# Designing a minibinder for a Wenyingzhuangia DinB-like protein

The target is a DinB-like domain-containing protein from Wenyingzhuangia.

Target sequence: MIYTIVENLQKGRSLLVDISQEQYCDKSIPPYYSSIGGHMRHILDMFHCVFSGYQNGRVDLTKRERNINVETFPSYATAYLDSIVQHLLNLEESDLSRTIQVVDDLGNGCCTVDSTLGAILAQAQSHTIHHYATIGYMLHHLGVTLKDDSFGLNPTTPKVLKY

Starting binder: GKREEFIKKLMEFKDASDEEKQEIIEELREFVKEEFEDEEEKEKLLEALDQLEARAEKGKNRGELYDVYYLVQAVLGPEGYNEFIKKINQ

All structures and outcomes here are predictions from a structural model, plausible but not verified by experiment.

## 1. Tyr66 to Phe and Tyr81 to Phe

Binder Tyr66 hydrogen-bonds to target Asn67 and rests against target Tyr76 and Tyr80, while binder Tyr81 packs against and hydrogen-bonds to target Asp82. With both replaced, the design is far inferior by the score, and the starting binder remains the reference. No reliable pose emerges. Phenylalanine lacks the hydroxyl, so lost hydrogen bonding is a likely cause, at either site or both.

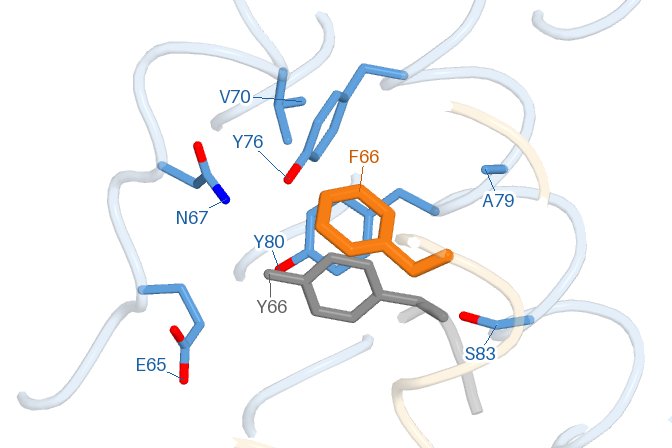
Tyr66 to Phe near target Asn67, Tyr76 and Tyr80, with the old side chain gray, the new one orange and target residues blue. Each close-up shows one of several predicted models, with close polar atoms joined by dashes; the text follows the consensus of the predictions, so the two can differ.

## 2. Arg55 to Met and Gln73 to Ala

In the binder's third helix, Arg55 forms a salt bridge with target Glu65; in the fourth, Gln73 hydrogen-bonds to the side chain and backbone of target Ser75. The pair underperforms in silico and is dropped. The binder's placement is again uncertain, perhaps because neither new side chain can make those polar links.

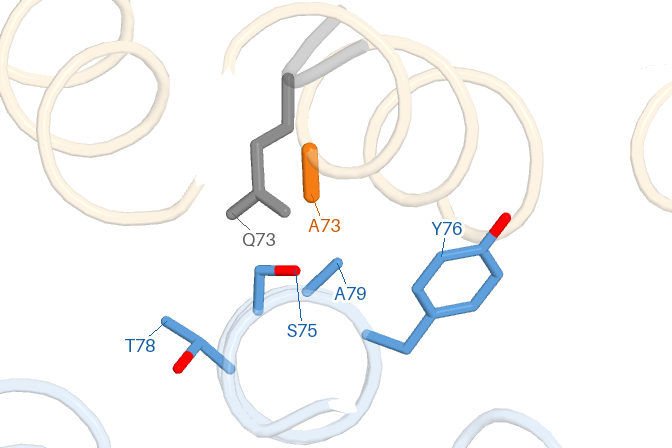
Gln73 to Ala beside target Ser75 and Tyr76.

## 3. Arg55 to Lys and Arg62 to Ala

Binder Arg55 pairs with target Glu65, whereas Arg62, early in the fourth helix, only grazes target His48. Predicted binding is much stronger with these replacements, and this design becomes the reference.

Ala62 sits against target Phe51, and its backbone hydrogen-bonds to target His87. Lys55 finds no lasting partner, and binder Tyr66 loses its bond to target Asn67, so neither original link appears essential. Binder Tyr70 gains a hydrogen bond to target Tyr76. A small residue at 62 may let the helix settle closer, although this step does not separate the two replacements.

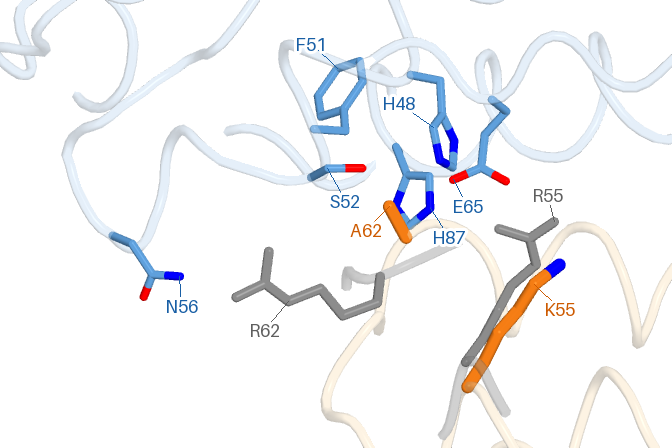
Arg62 to Ala and Arg55 to Lys, with target His48, Phe51, Glu65 and His87.

## 4. Ile88 to Val

Ile88, in the binder's fifth helix, lightly brushes target Gln86. Shortening it is predicted to be harmless but no help, so the reference stands. Valine makes the same faint contact, suggesting that this position contributes little.

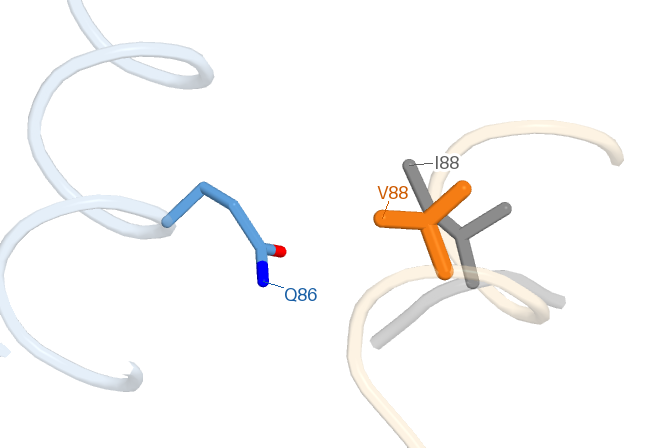
Ile88 to Val next to target Gln86.

## 5. Ala62 to His and Gln73 to Leu

Binder Ala62 contacts target Phe51 and His87, and Gln73 hydrogen-bonds to the backbone of target Ser75. The combination is computed to be highly unfavorable and is discarded.

His62 packs against Phe51 and bonds to its backbone, but the link to His87 disappears. Leu73 lies against target Ser75 and Tyr76 with no polar group to offer, and binder Tyr70 loses its bond to Tyr76. Either bulk at 62 or lost polarity at 73 could be responsible.

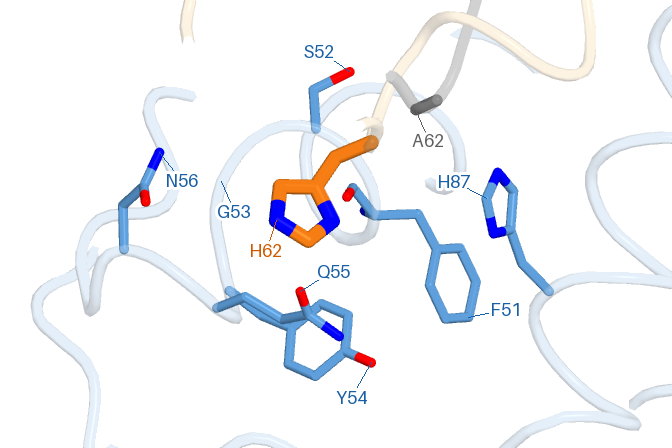
Ala62 to His among target Phe51, Ser52 and His87.

## 6. Tyr66 to Ile

In the reference, binder Tyr66 leans on target Ala79 and Tyr80. Isoleucine outperforms it in silico and is carried forward.

Ile66 packs against target Tyr76 and Tyr80. Binder Asp67 takes over from Tyr70 in hydrogen-bonding to Tyr76, and binder Asn89 reaches target Leu89, though binder Leu65 slips off target His87. A side chain more compact than tyrosine may fit better against the two target rings.

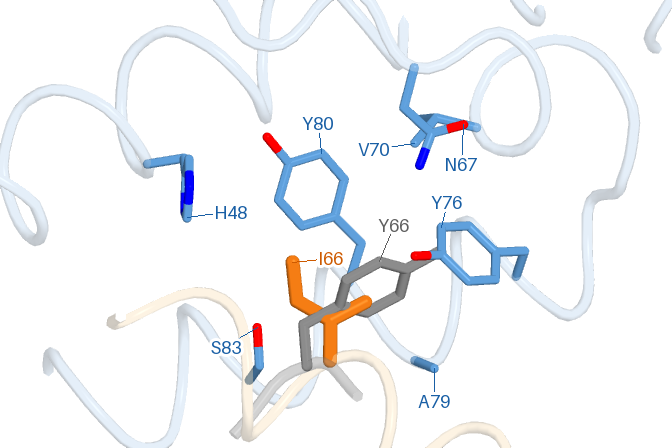
Tyr66 to Ile near target Tyr76, Ala79 and Tyr80.

## 7. Gln51 to Leu and Tyr69 to His

Binder Gln51 skims target Asn69 and Tyr76, while Tyr69, in the middle of the fourth helix, covers target Ala79, Asp82, Ser83 and Gln86. The replacements are predicted to be very harmful and are not kept.

Leu51 makes no consistent contact. His69 retains most of the packing and hydrogen-bonds to Gln86, so the contacts do not readily explain the decline. The smaller ring may cover this stretch less well.

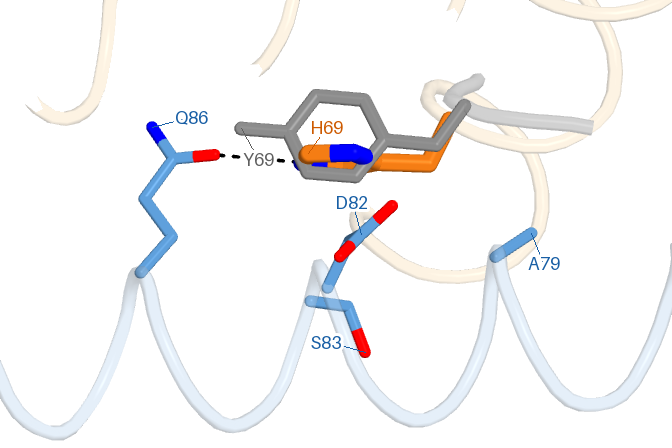
Tyr69 to His facing target Ala79, Asp82, Ser83 and Gln86.

## 8. Leu65 to Val and Ile66 to Met

Binder Leu65 rests on target Ser83 and Gln86, and its neighbor Ile66 on target Tyr76 and Tyr80. Predicted binding is weaker, leaving the reference unchanged.

Val65 keeps both partners and adds target His87. Met66 holds only Tyr80, and binder Asp67 loses its bond to Tyr76. Disengagement from Tyr76 is a plausible cost, though valine, which favors helices less than leucine, may share the blame.

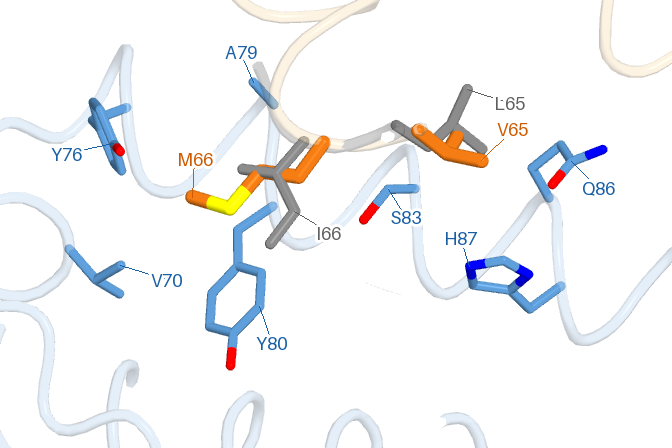
Ile66 to Met and Leu65 to Val, with target Tyr76, Tyr80, Ser83, Gln86 and His87.

## 9. Gly63 to Lys and Ile85 to Leu

Binder Gly63 makes slight contact with target His48, and Ile85, in the fifth helix, packs against target Asp82. This variant underperforms badly in silico and is set aside.

Lys63 forms a salt bridge with target Glu65, Leu85 still meets Asp82, and binder Tyr69 gains a hydrogen bond to target Gln86. These contacts leave the result unexplained; added polar links evidently guarantee nothing.

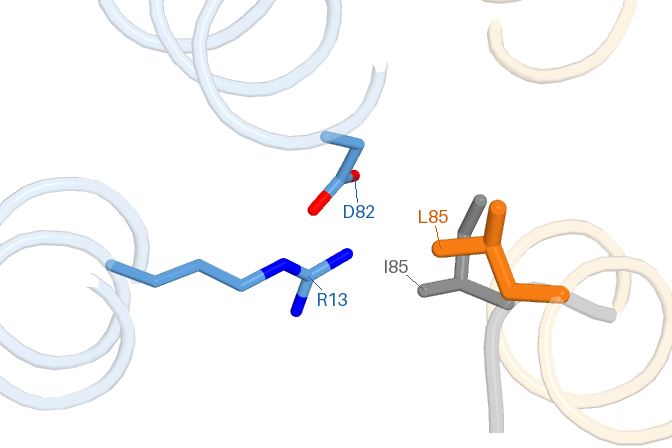
Ile85 to Leu near target Arg13 and Asp82.

## 10. Leu65 to Ala and Asn89 to Met

Binder Leu65 lies against target Ser83 and Gln86, and Asn89, near the chain's end, against target Leu89. The result is inferior by the score and is not adopted.

Met89 spreads across target Asp82, Val85, Gln86 and Leu89, and binder Gln51 gains a hydrogen bond to target Tyr76, but Ala65 scarcely reaches Ser83. Extra packing at the edge probably fails to make up for a gap nearer the center.

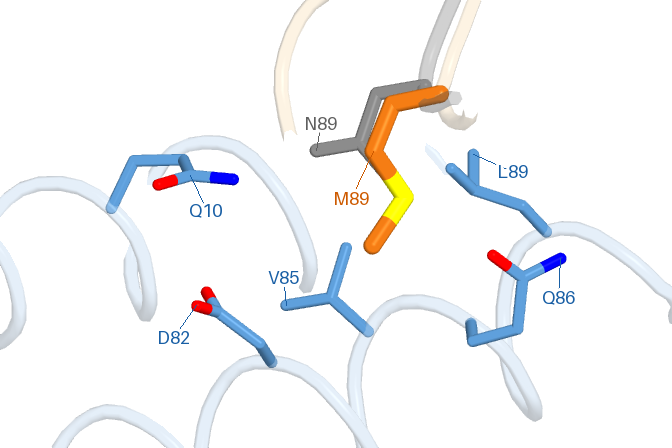
Asn89 to Met with target Asp82, Val85, Gln86 and Leu89.

## 11. Tyr70 to Gly and Ile85 to Val

Binder Tyr70 packs against target Tyr76 and Ala79, and Ile85 against target Asp82. Predicted binding is far weaker, so both original residues stay.

Val85 preserves its contact, whereas Gly70 only brushes Ala79. Glycine removes an aromatic surface and tends to destabilize helices, making it the likelier culprit.

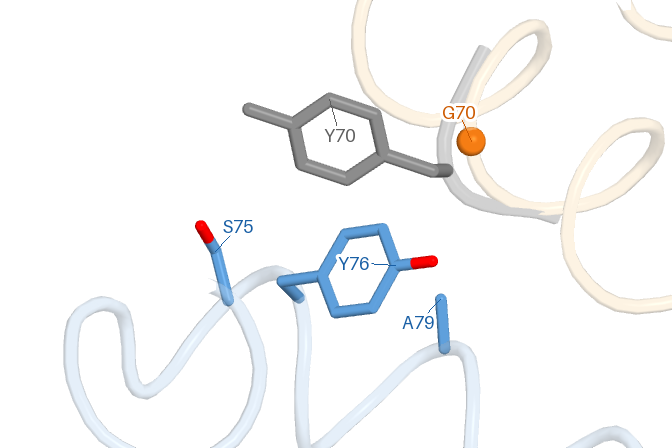
Tyr70 to Gly opposite target Ser75, Tyr76 and Ala79.

## 12. Ala62 to Ser and Leu65 to Ala

The backbone of binder Ala62 hydrogen-bonds to target His87, and Leu65 covers target Ser83 and Gln86. Replacing both is computed to be strongly unfavorable, and the reference holds.

Ser62 has no stable contact, Ala65 hardly meets Ser83, and binder Tyr69 leaves target Asp82. Binder Ile88 and Asn89 now engage target Gln86, apparently without compensating for a loosened fourth helix.

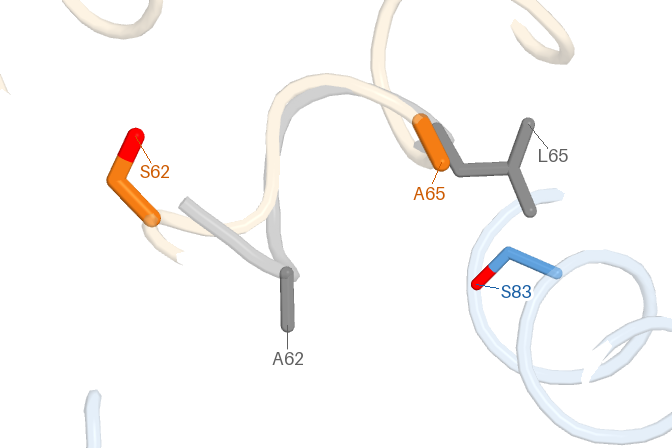
Ala62 to Ser and Leu65 to Ala near target Ser83, with the old binder superimposed on the new pose.

## 13. Leu65 to Phe

Binder Leu65, which contacts target Ser83 and Gln86, is changed alone here. Phenylalanine is predicted to be very harmful, and leucine is retained.

The ring packs against target His87 and gives up both former partners, while binder Ile88 and Asn89 again engage Gln86. Together with the valine and alanine variants, this suggests a site that suits leucine's particular size and shape.

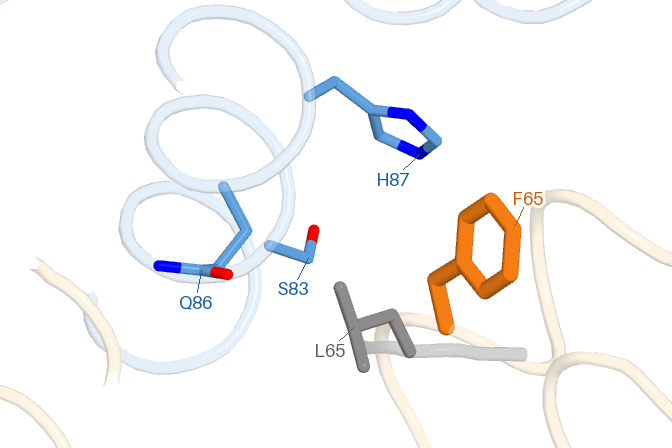
Leu65 to Phe beside target Ser83, Gln86 and His87.

## 14. Ile66 to His and Ile88 to Ala

Binder Ile66 packs against target Tyr76 and Tyr80, and Ile88 just reaches target Gln86. The new design is superior by the score and takes over as the reference.

His66 packs against target Tyr76, Ala79 and Tyr80 and hydrogen-bonds to the backbone of both tyrosines. Binder Leu65 regains target His87, while binder Asp67 loses its bond to Tyr76. Ala88 remains marginal, so the compact, polar histidine ring probably drives the gain, though it is not tested alone.

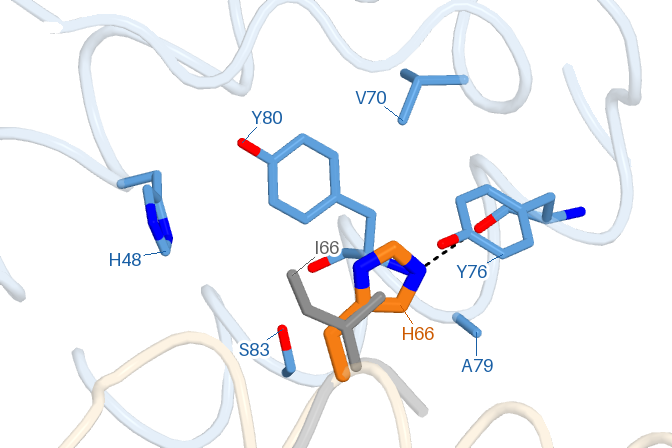
Ile66 to His near target Tyr76, Ala79 and Tyr80.

## 15. Tyr81 to Leu and Asn89 to Gln

Binder Tyr81 packs against and hydrogen-bonds to target Asp82, and Asn89 touches target Leu89. The variant is far inferior by the score and goes no further.

The binder adopts a different pose, with Leu81 grazing target Val6, Gln10, Val85 and Leu89, and Gln89 grazing target Glu7. As in step 1, removing the Tyr81 hydroxyl accompanies loss of the original pose, which hints at an anchoring role.

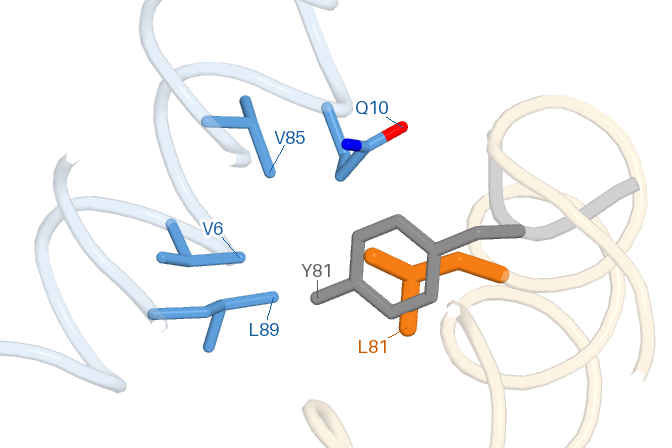
Tyr81 to Leu near target Val6, Gln10, Val85 and Leu89, with the old binder superimposed on the new pose.

## 16. Ala62 to His and Asn89 to Tyr

Binder Ala62 nestles against target Phe51 and His87, bonding to the latter through its backbone, while Asn89 meets target Leu89. Predicted binding is weaker, and neither replacement is kept.

Tyr89 hydrogen-bonds to target Asp82 and packs against target Val85 and Leu89, and binder Asn61 bonds to target Ser52 and Gln55. However, His62 only skims target His48, and binder Leu65 loses His87. Both His62 variants forfeit the backbone bond to His87, suggesting there is little room here.

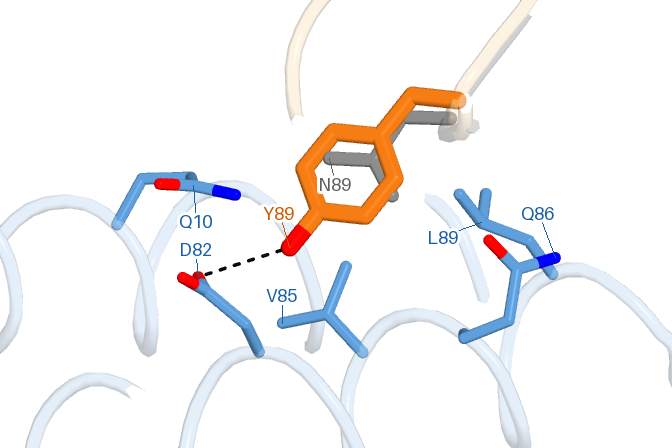
Asn89 to Tyr with target Asp82, Val85 and Leu89.

## What the target wants from a binder

The best design comes from step 14 and carries Lys55, Ala62, His66 and Ala88. It far outperforms the starting binder in silico, with a confidently predicted interface.

Final binder: GKREEFIKKLMEFKDASDEEKQEIIEELREFVKEEFEDEEEKEKLLEALDQLEAKAEKGKNAGELHDVYYLVQAVLGPEGYNEFIKKANQ

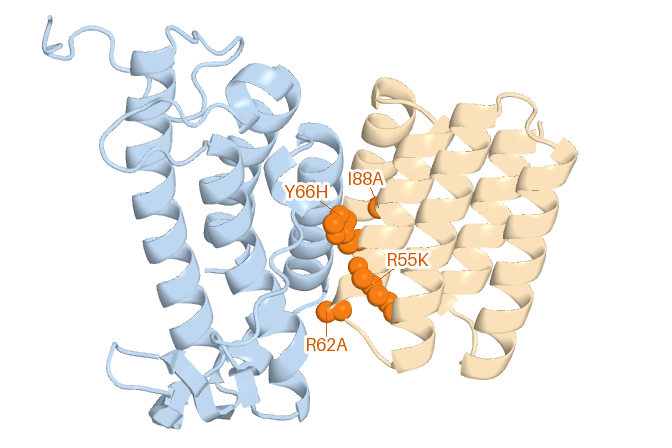
The final complex, with the target pale blue, the binder pale orange and side chains that differ from the start as orange spheres.

The predictions favor a binder whose fourth helix lies closely along the target helix running from Ser75 to His87. On the binder, they favor a small alanine at 62 against target Phe51 and His87, leucine at 65 over Ser83, Gln86 and His87, and histidine at 66 for packing and hydrogen bonding at Tyr76 and Tyr80. Tyrosines at 69 and 70 supply broad packing, and a polar glutamine at 73 bonds to target Ser75.

In the binder's fifth helix, Tyr81 and Ile85 hold target Asp82, while Asn82, never varied, hydrogen-bonds to target Arg13. Position 88 appears tolerant, and the salt bridge from 55 dispensable.

The predictions discourage bulk or serine at 62, resizing Leu65, shrinking Tyr69 or Tyr70, and removing the hydrogen-bonding groups at 73 and 81, although most of this evidence comes from paired replacements. Extra contacts from 63 or 89 never come with a better predicted design, so preserving the central fit appears the higher priority.